The binder covers a broad patch of its target, a death-on-curing family toxin from a type II toxin-antitoxin system of Chloroflexota. Helices supply a largely hydrophobic surface with charged residues around it, and the patch continues across neighboring strands and loops.

Target sequence: MGTSSSSLIYPSIEDIVETNKYLIQNSGGNLDGAGHFHNENSLKWVLDAIQYPFFDVDTYPTISDKAAILAWTIIDGHVFIDGNKRTGFMSMMVFLAGNGFYISAHEDELVNTAIKIATARTGNYTIEEFTEWVRTHLKLLYPSP

Starting minibinder, 68 residues: MSERWKKLLLALVEAMVLFGHFRFLFGDDGDDDDDAPVSPEAEALKNSPNPDELLREAIERKIAEYLA

Backbone model:
Amino acid sequence: MGTSSSSLIYPSIEDIVETNKYLIQNSGGNLDGAGHFHNENSLKWVLDAIQYPFFDVDTYPTISDKAAILAWTIIDGHVFIDGNKRTGFMSMMVFLAGNGFYISAHEDELVNTAIKIATARTGNYTIEEFTEWVRTHLKLLYPSP
Amino acid sequence: MSERWKKLLLALVEAMVLFGHFRFLFGDDGDDDDDAPVSPEAEALKNSPNPDELLREAIERKIAEYLA
């Protein structure tokens, strides 16, 4: 079940760029490339697409749809020079946490899923499968007592 | 970077470190199949009767610490 798109809190491009910089600076990678784009247009597109319906067609109506395409685009779209897997998943998880949700999964499953996205062009993994994975692992941070 | 986003990012990173998600956070891009030993915190989480609730609680507490 999704929350209304207008009630959600969305990241800016700067938020995602700084996330990439933080992760590389603090957990390793290409420091010279930290925060630098390989494909900036894909990031601009996804941040717009999850917030604004096109001609009243909401392509990403639920928070799971939005979270999934955000992570997918960063990873499969190769948005940054380095750190796309980490940035994609962390950006998705921060987006979810800011809206009251978290992903319930073990580390091995997070790593394996990120690899499936990164190799989707030569494998059989799809955005629809990843969206369903997000939906089935999504839980409330703040359940009612 | 917005201040709220920064605080949430830091909270999540710390919660994940607490529960041993080191390979995801600190691994290079690529599949790391060396089967490095799981941290004592991650083993405790796996063996707990309610590991998902422990993860949720850790994230919630870290967020509250940073947003306070």

Every structure and binding effect described here is inferred by computation, and none has been measured. Each round makes swaps in the working design, the best binder so far. Swapped residues always belong to the binder, and three-letter names refer to the target unless marked as the binder's.

## Round 1: Position 51

Q: Proline 51, in the binder's fourth helix, has no lasting contact with the target. What happens when we change proline 51 to tyrosine?

A: The swap is predicted to strengthen binding and joins the working design. The tyrosine lies against Ala105 and His106 and hydrogen bonds to the Ala105 backbone. Its large ring probably helps by reaching a loop that proline leaves unused.

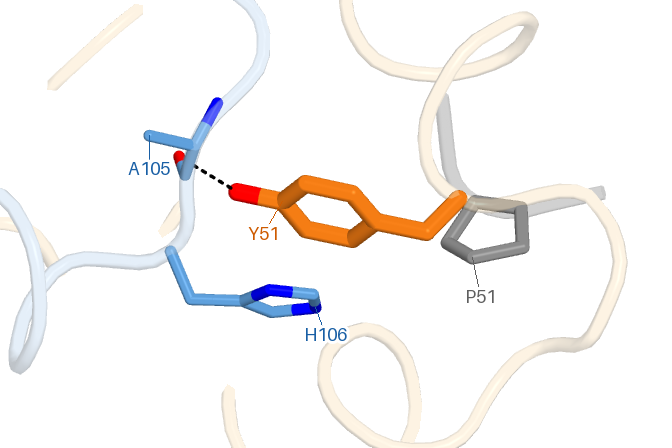
Proline 51 to tyrosine, with the old side chain in gray, the new one in orange, and target Ala105 and His106 in blue. Each close-up shows one of several predicted models, with close polar atoms joined by dashes; some don't hold up in repeat predictions, and the text doesn't count them.

## Round 2: Positions 1, 16 and 46

Q: Binder Met1 touches Asp15 and Glu18, binder Met16 touches Met90 and Met93, and binder Lys46 meets His106 and forms a salt bridge with Asp108. What follows from methionine 1 to asparagine, methionine 16 to tyrosine and lysine 46 to tyrosine?

A: Predicted binding is about the same, so the working design stays. The asparagine makes no consistent contact, binder Tyr16 hydrogen bonds to the Ile103 backbone, and binder Tyr46 keeps His106 while hydrogen bonding to Asp108. Gains and losses may cancel.

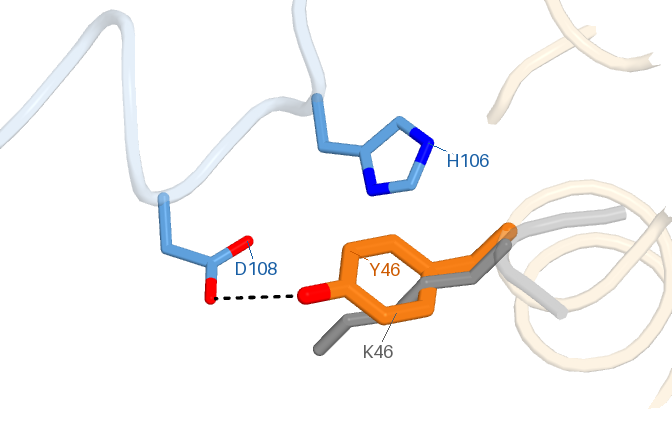
Lysine 46 to tyrosine, beside target His106 and Asp108.

## Round 3: Positions 9, 22 and 51

Q: Binder Leu9 rests on Thr19, Tyr22 and Val94, binder Phe22 bonds through its backbone to Glu107, and binder Tyr51 holds Ala105 and His106. How do leucine 9 to methionine, phenylalanine 22 to asparagine and tyrosine 51 to phenylalanine fare?

A: The modelled complex is about as stable as before, and none is kept. Methionine adds Met90, while asparagine only grazes Glu107. Phenylalanine retains the loop packing without the hydrogen bond, hinting that the ring matters more than the hydroxyl at position 51.

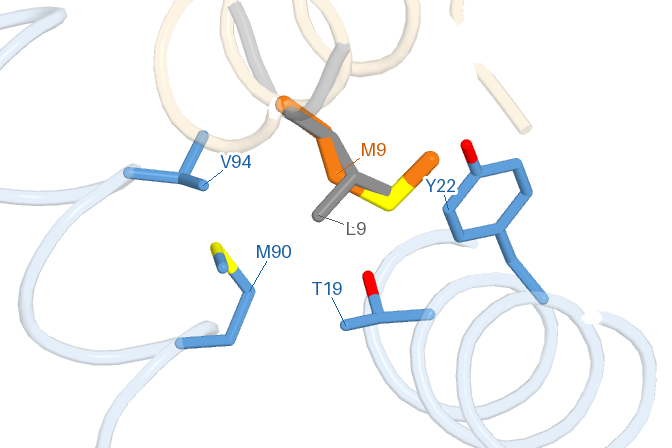
Leucine 9 to methionine, among target Thr19, Tyr22, Met90 and Val94.

## Round 4: Position 46

Q: Binder Lys46 pairs with Asp108, and both touches His106 and bonds to it through the binder's backbone. What does lysine 46 to histidine do?

A: It leaves predicted binding essentially unchanged and is set aside. Histidine keeps only the His106 packing. The salt bridge apparently contributes little, perhaps because water competes for both charges.

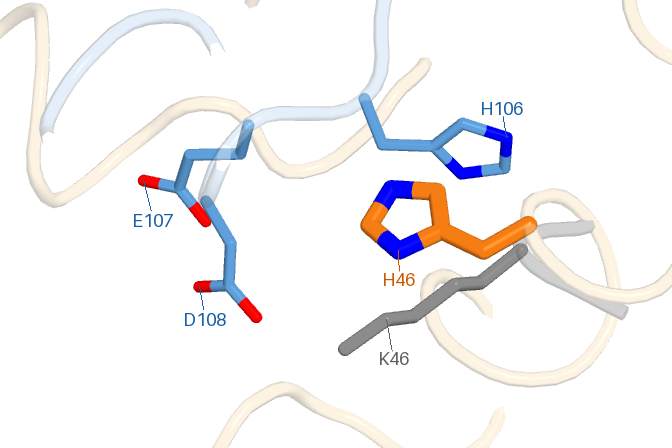
Lysine 46 to histidine, near target His106, Glu107 and Asp108.

## Round 5: Positions 2, 9 and 12

Q: The backbone of binder Ser2 bonds to Asp15. In the first helix, binder Leu9 covers Thr19, Tyr22 and Val94, and binder Leu12 covers Met93 and Val94. What about serine 2 to arginine, leucine 9 to valine and leucine 12 to proline?

A: Together they are predicted to destabilize the complex greatly, and are discarded. Arginine gains salt bridges to Glu14 and Asp15, but valine reaches only Val94 and proline scarcely meets the target. Lost hydrophobic packing and a helix disrupted by proline are likely causes, though neither is tested alone.

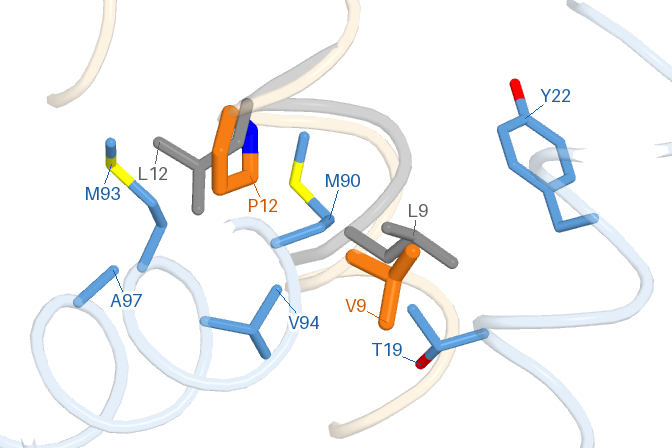
Leucine 9 to valine and leucine 12 to proline, facing target Thr19, Tyr22, Met90, Met93 and Val94.

## Round 6: Positions 13, 21 and 46

Q: Binder Val13 just brushes Tyr22, Leu23 and Met90, binder His21 touches Glu107, and binder Lys46 engages His106 and Asp108. What comes of valine 13 to isoleucine, histidine 21 to phenylalanine and lysine 46 to glutamine?

A: This combination is predicted to stabilize the complex, and all three swaps carry forward. Isoleucine settles against Tyr22 and Met90, phenylalanine reaches Leu110 as well as Glu107, and glutamine only skims His106. Fuller hydrophobic packing plausibly explains the gain, but no single swap can claim it.

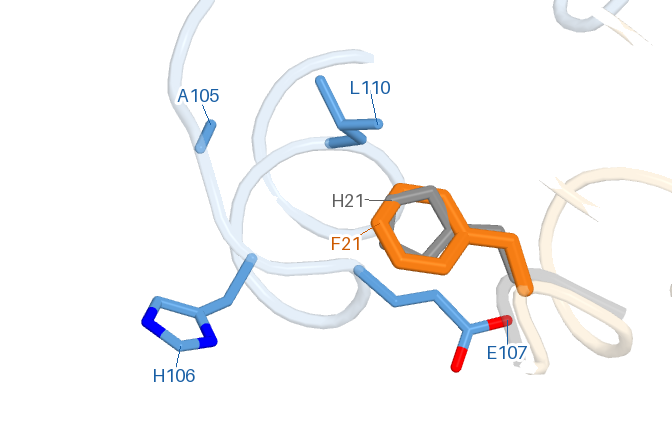
Histidine 21 to phenylalanine, with target Ala105, His106, Glu107 and Leu110.

## Round 7: Positions 22, 28 and 60

Q: Binder Phe22 bonds to Glu107, binder Asp28 pairs with Arg86 near the like-charged Asp82, and binder Glu60 touches Tyr142. What would you expect from phenylalanine 22 to valine, aspartate 28 to lysine and glutamate 60 to arginine?

A: Computed binding holds level, and the working design stands. Valine keeps the backbone bond, lysine finds no regular partner, and arginine adds packing against Leu141 and a bond to its backbone. Binder Arg56 loses its own bond to that backbone, so this may be merely an exchange.

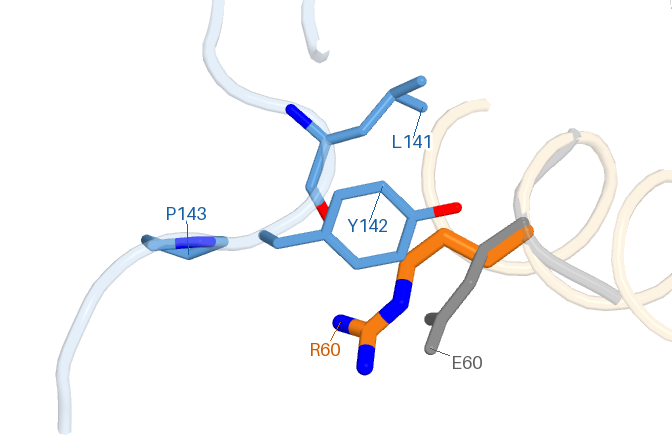
Glutamate 60 to arginine, beside target Leu141, Tyr142 and Pro143.

## Round 8: Position 60

Q: Binder Glu60 rests against Tyr142. What does glutamate 60 to arginine do alone?

A: No appreciable change in binding is predicted, so glutamate remains. Arginine touches both Leu141 and Tyr142, but binder Arg56 loses its bond to Leu141 and binder Asp52 its salt bridge to Lys139, possibly offsetting the added packing.

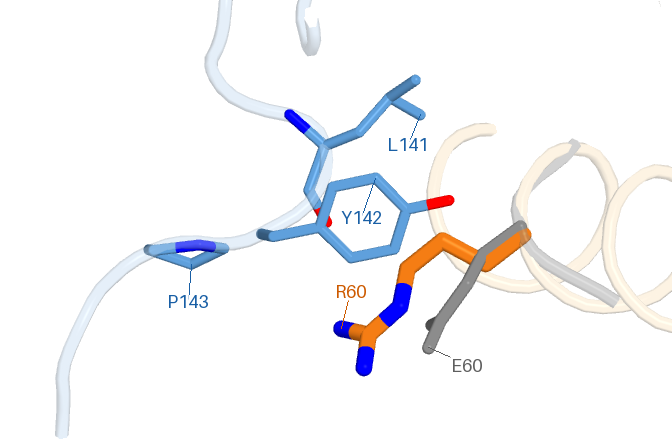
Glutamate 60 to arginine, with target Leu141, Tyr142 and Pro143.

## Round 9: Position 16

Q: Binder Met16 lies against Met90 and Met93. How does methionine 16 to leucine fare?

A: Predicted stability stays about the same, and the swap is not kept. The shorter leucine makes only glancing contact, while binder Leu12 and binder Phe24 pick up Met90. These neighbors may compensate.

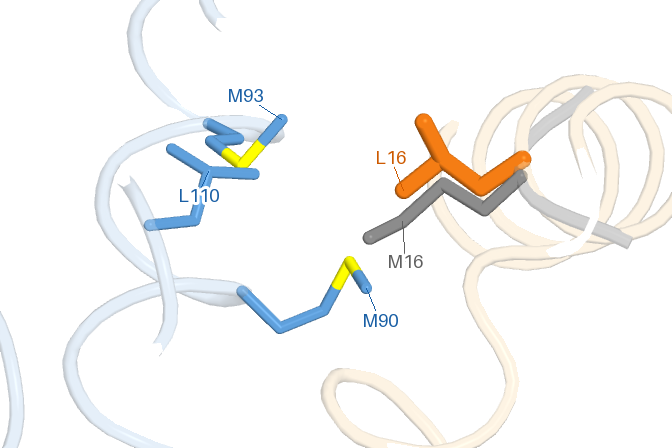
Methionine 16 to leucine, near target Met90, Met93 and Leu110.

## Round 10: Position 22

Q: Binder Phe22, in the second helix, makes a backbone hydrogen bond to Glu107. What follows from phenylalanine 22 to valine?

A: The swap is predicted to be neutral, and phenylalanine stays. Valine makes the same bond, presumably because that bond needs only the main chain.

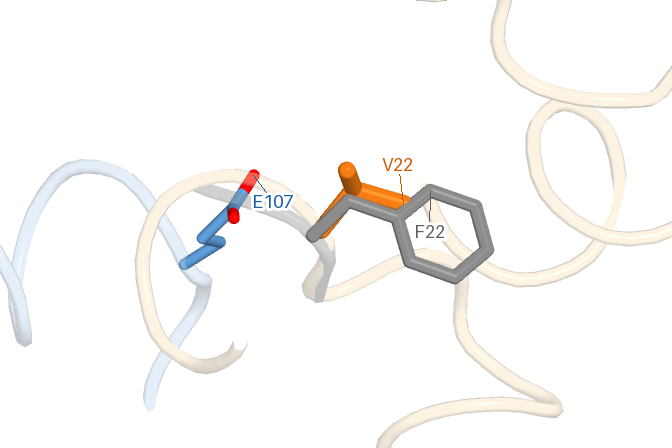
Phenylalanine 22 to valine, next to target Glu107.

## Round 11: Positions 16, 22 and 60

Q: Binder Met16 meets Met90 and Met93, binder Phe22 meets Glu107, and binder Glu60 meets Tyr142. What if methionine 16 to leucine, phenylalanine 22 to valine and glutamate 60 to arginine come together?

A: Modelled binding again hardly moves, and nothing is adopted. Leucine loosens its contacts, valine preserves the backbone bond, and arginine takes over the Leu141 bond from binder Arg56. Three individually neutral swaps show no hidden cooperation.

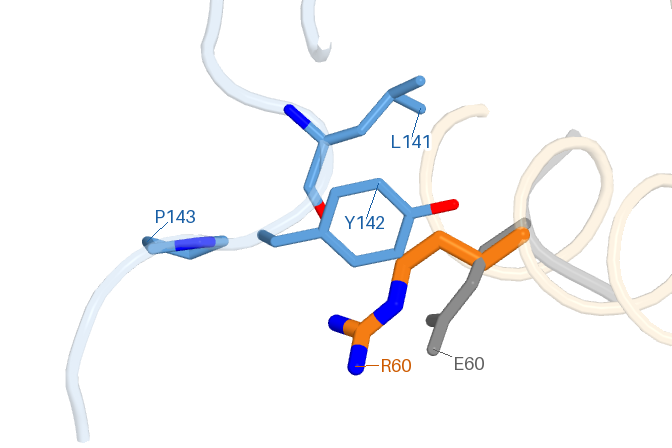
Glutamate 60 to arginine, alongside target Leu141, Tyr142 and Pro143.

## Round 12: Positions 9, 12 and 23

Q: Binder Leu9 touches Thr19, Tyr22, Met90 and Val94, and binder Leu12 touches Met93 and Val94. Binder Arg23 contacts Glu107 and Val111 and pairs with Asp108. What do leucine 9 to phenylalanine, leucine 12 to alanine and arginine 23 to phenylalanine bring?

A: They are predicted to weaken binding and are dropped. Binder Phe9 adds Leu23, but alanine hardly reaches the target, and binder Phe23 keeps none of arginine's contacts. Either the thinner packing at position 12 or the lost interactions at position 23 could be responsible.

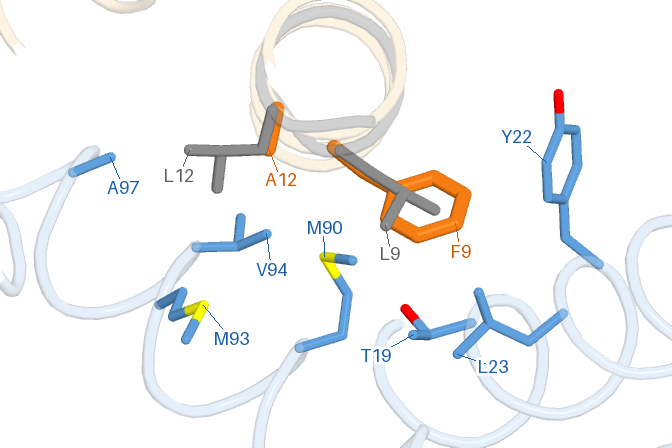
Leucine 9 to phenylalanine and leucine 12 to alanine, facing target Tyr22, Leu23, Met90, Met93 and Val94.

## Round 13: Positions 12, 28 and 51

Q: Binder Leu12 covers Met93 and Val94, binder Asp28 pairs with Arg86, and binder Tyr51 holds Ala105 and His106. How about leucine 12 to valine, aspartate 28 to glutamate and tyrosine 51 to leucine?

A: The set is predicted to destabilize the complex, so the working design stays. Glutamate bonds to the backbones of Lys85 and Arg86. However, valine trades Met93 for Met90, and binder Leu51 loses Ala105. The smaller side chains at 12 and 51 are the likelier causes.

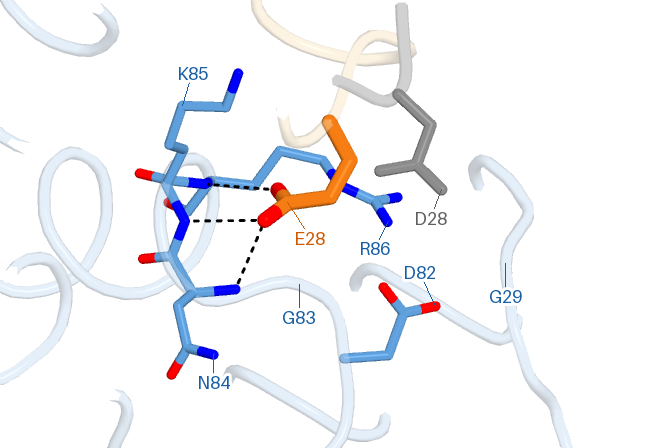
Aspartate 28 to glutamate, near target Asp82, Lys85 and Arg86.

## Round 14: Position 59

Q: Binder Ile59 sits against Tyr102 and Leu141. What does isoleucine 59 to threonine do?

A: Binding is expected to remain much the same, and isoleucine is retained. Threonine keeps Leu141 but loses Tyr102, suggesting that this particular contact carries little weight.

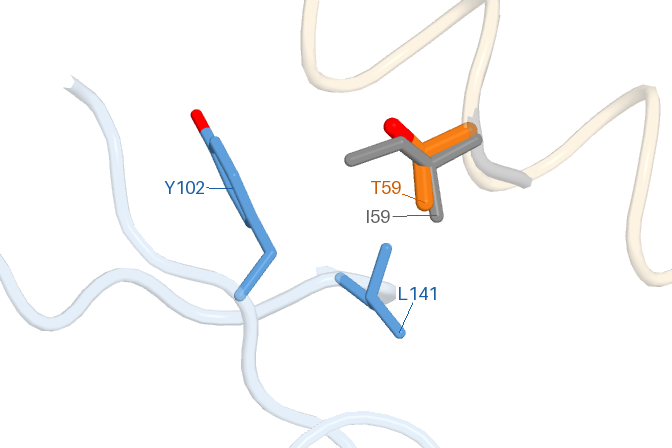
Isoleucine 59 to threonine, with target Tyr102 and Leu141.

## Round 15: Positions 10, 21 and 26

Q: Binder Leu10 touches Tyr22, binder Phe21 touches Glu107 and Leu110, and binder Phe26 touches Ser27. What results from leucine 10 to glutamine, phenylalanine 21 to methionine and phenylalanine 26 to leucine?

A: The prediction is a tie, and none carries forward. Glutamine only brushes Tyr22, methionine keeps Glu107 without Leu110, and leucine still meets Ser27. This cautions against crediting round 6 to the ring at position 21 alone.

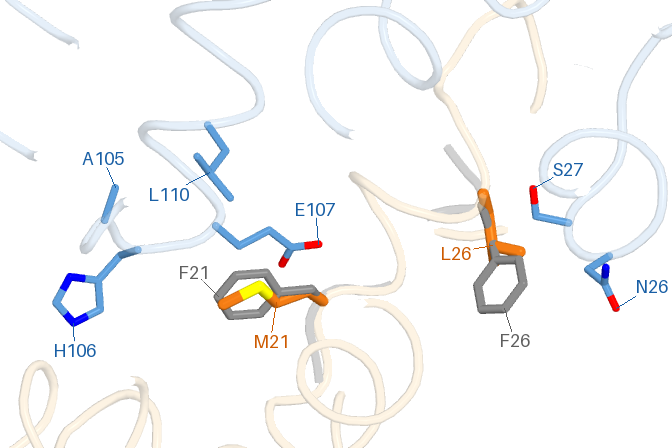
Phenylalanine 21 to methionine and phenylalanine 26 to leucine, near target Ser27, Glu107 and Leu110.

## Round 16: Positions 16, 26 and 60

Q: Binder Met16 rests on Met90 and Met93, binder Phe26 on Ser27, and binder Glu60 on Tyr142. Where do methionine 16 to leucine, phenylalanine 26 to tyrosine and glutamate 60 to glutamine lead?

A: Computed stability is roughly unchanged, and the swaps are left behind. Leucine again makes little contact, tyrosine keeps Ser27, and glutamine bonds to the Leu141 backbone as binder Arg56 lets go. Contacts seem to be redistributed with no net gain.

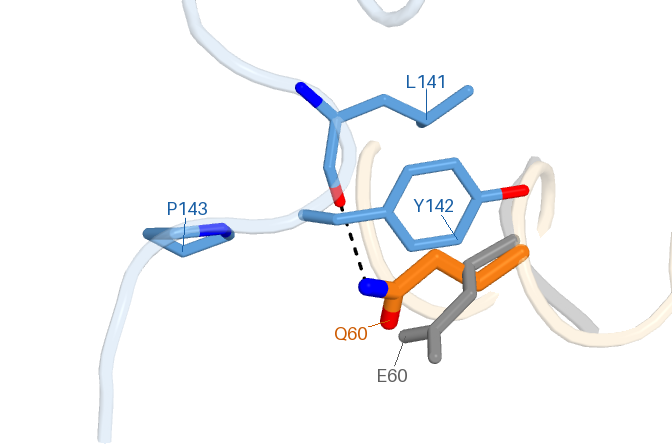
Glutamate 60 to glutamine, beside target Leu141, Tyr142 and Pro143.

## Round 17: Position 51

Q: Binder Tyr51 lies on Ala105 and His106 and bonds to the Ala105 backbone. What happens with tyrosine 51 to asparagine?

A: Asparagine is predicted to weaken binding, so tyrosine stays. The small polar side chain loses Ala105 and merely grazes His106. It can form hydrogen bonds, but it probably lacks the reach and flat surface that suit this loop.

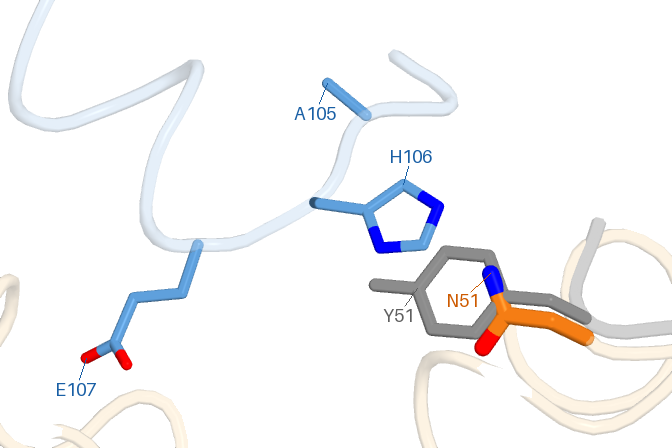
Tyrosine 51 to asparagine, with target Ala105, His106 and Glu107.

## Round 18: Positions 1, 8 and 28

Q: Binder Met1 contacts Glu14, Asp15 and Glu18, binder Leu8 touches Val94, and binder Asp28 lies near Asp82 and Arg86. What do methionine 1 to leucine, leucine 8 to aspartate and aspartate 28 to alanine do?

A: Predicted binding is about equal, and the working design is unchanged. Leucine keeps Asp15 and Glu18, while the other new residues make only faint contact. Alanine removes an attraction and a repulsion, which may balance. The contacts do not explain why a charge at position 8 is tolerated.

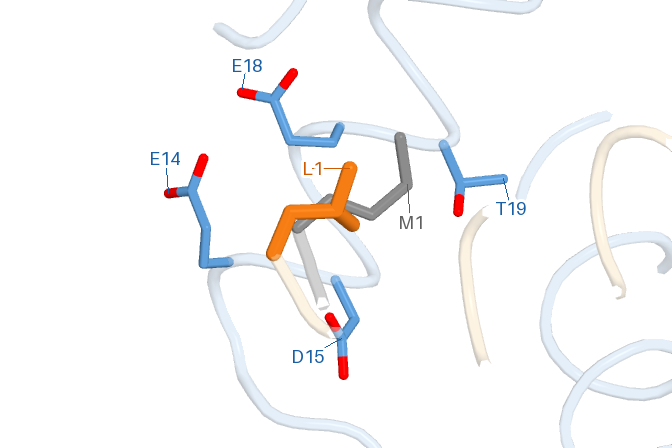
Methionine 1 to leucine, near target Glu14, Asp15, Glu18 and Thr19.

## What the target wants

The best design is predicted to bind more strongly than the start. It carries proline 51 to tyrosine, valine 13 to isoleucine, histidine 21 to phenylalanine and lysine 46 to glutamine.

Final sequence: MSERWKKLLLALIEAMVLFGFFRFLFGDDGDDDDDAPVSPEAEALQNSPNYDELLREAIERKIAEYLA

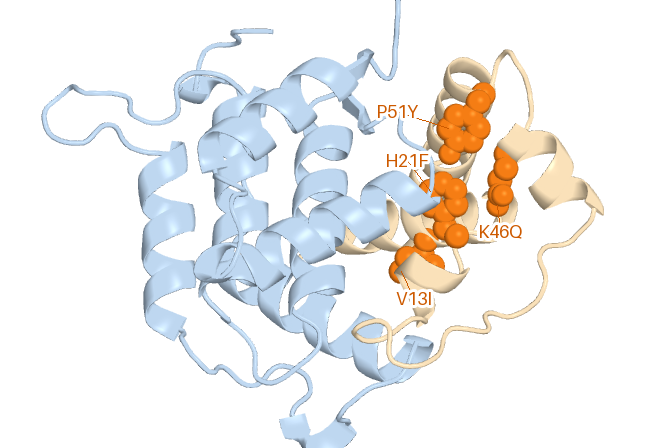
The whole final complex, with the target pale blue, the binder pale orange, and side chains that differ from the start as orange spheres.

The predictions favor a hydrophobic face on the binder's first helix, where its Trp5, Leu9, Leu12, Ile13 and Met16 cover the target around Tyr22, Met90, Met93 and Val94. They also favor an aromatic ring at binder position 51 against Ala105 and His106, the preference best supported by single swaps.

In the modelled complex, the backbone of binder residues 22 to 24 holds Glu107, and binder Arg23 pairs with Asp108. The binder's Asp52 and Arg56 engage the region around Tyr102, Lys139 and Leu141. These last two and binder Trp5 are never swapped, so their importance is inferred from contacts alone.

The predictions disfavor replacing the ring at binder position 51 with a small side chain. They also argue against shrinking binder Leu12, especially to proline, and possibly against removing binder Arg23, although that evidence comes from combined swaps. Binder positions 16, 22, 46 and 60 tolerate the alternatives tried, and a new hydrogen bond seems to offer little when it only replaces a neighbor's.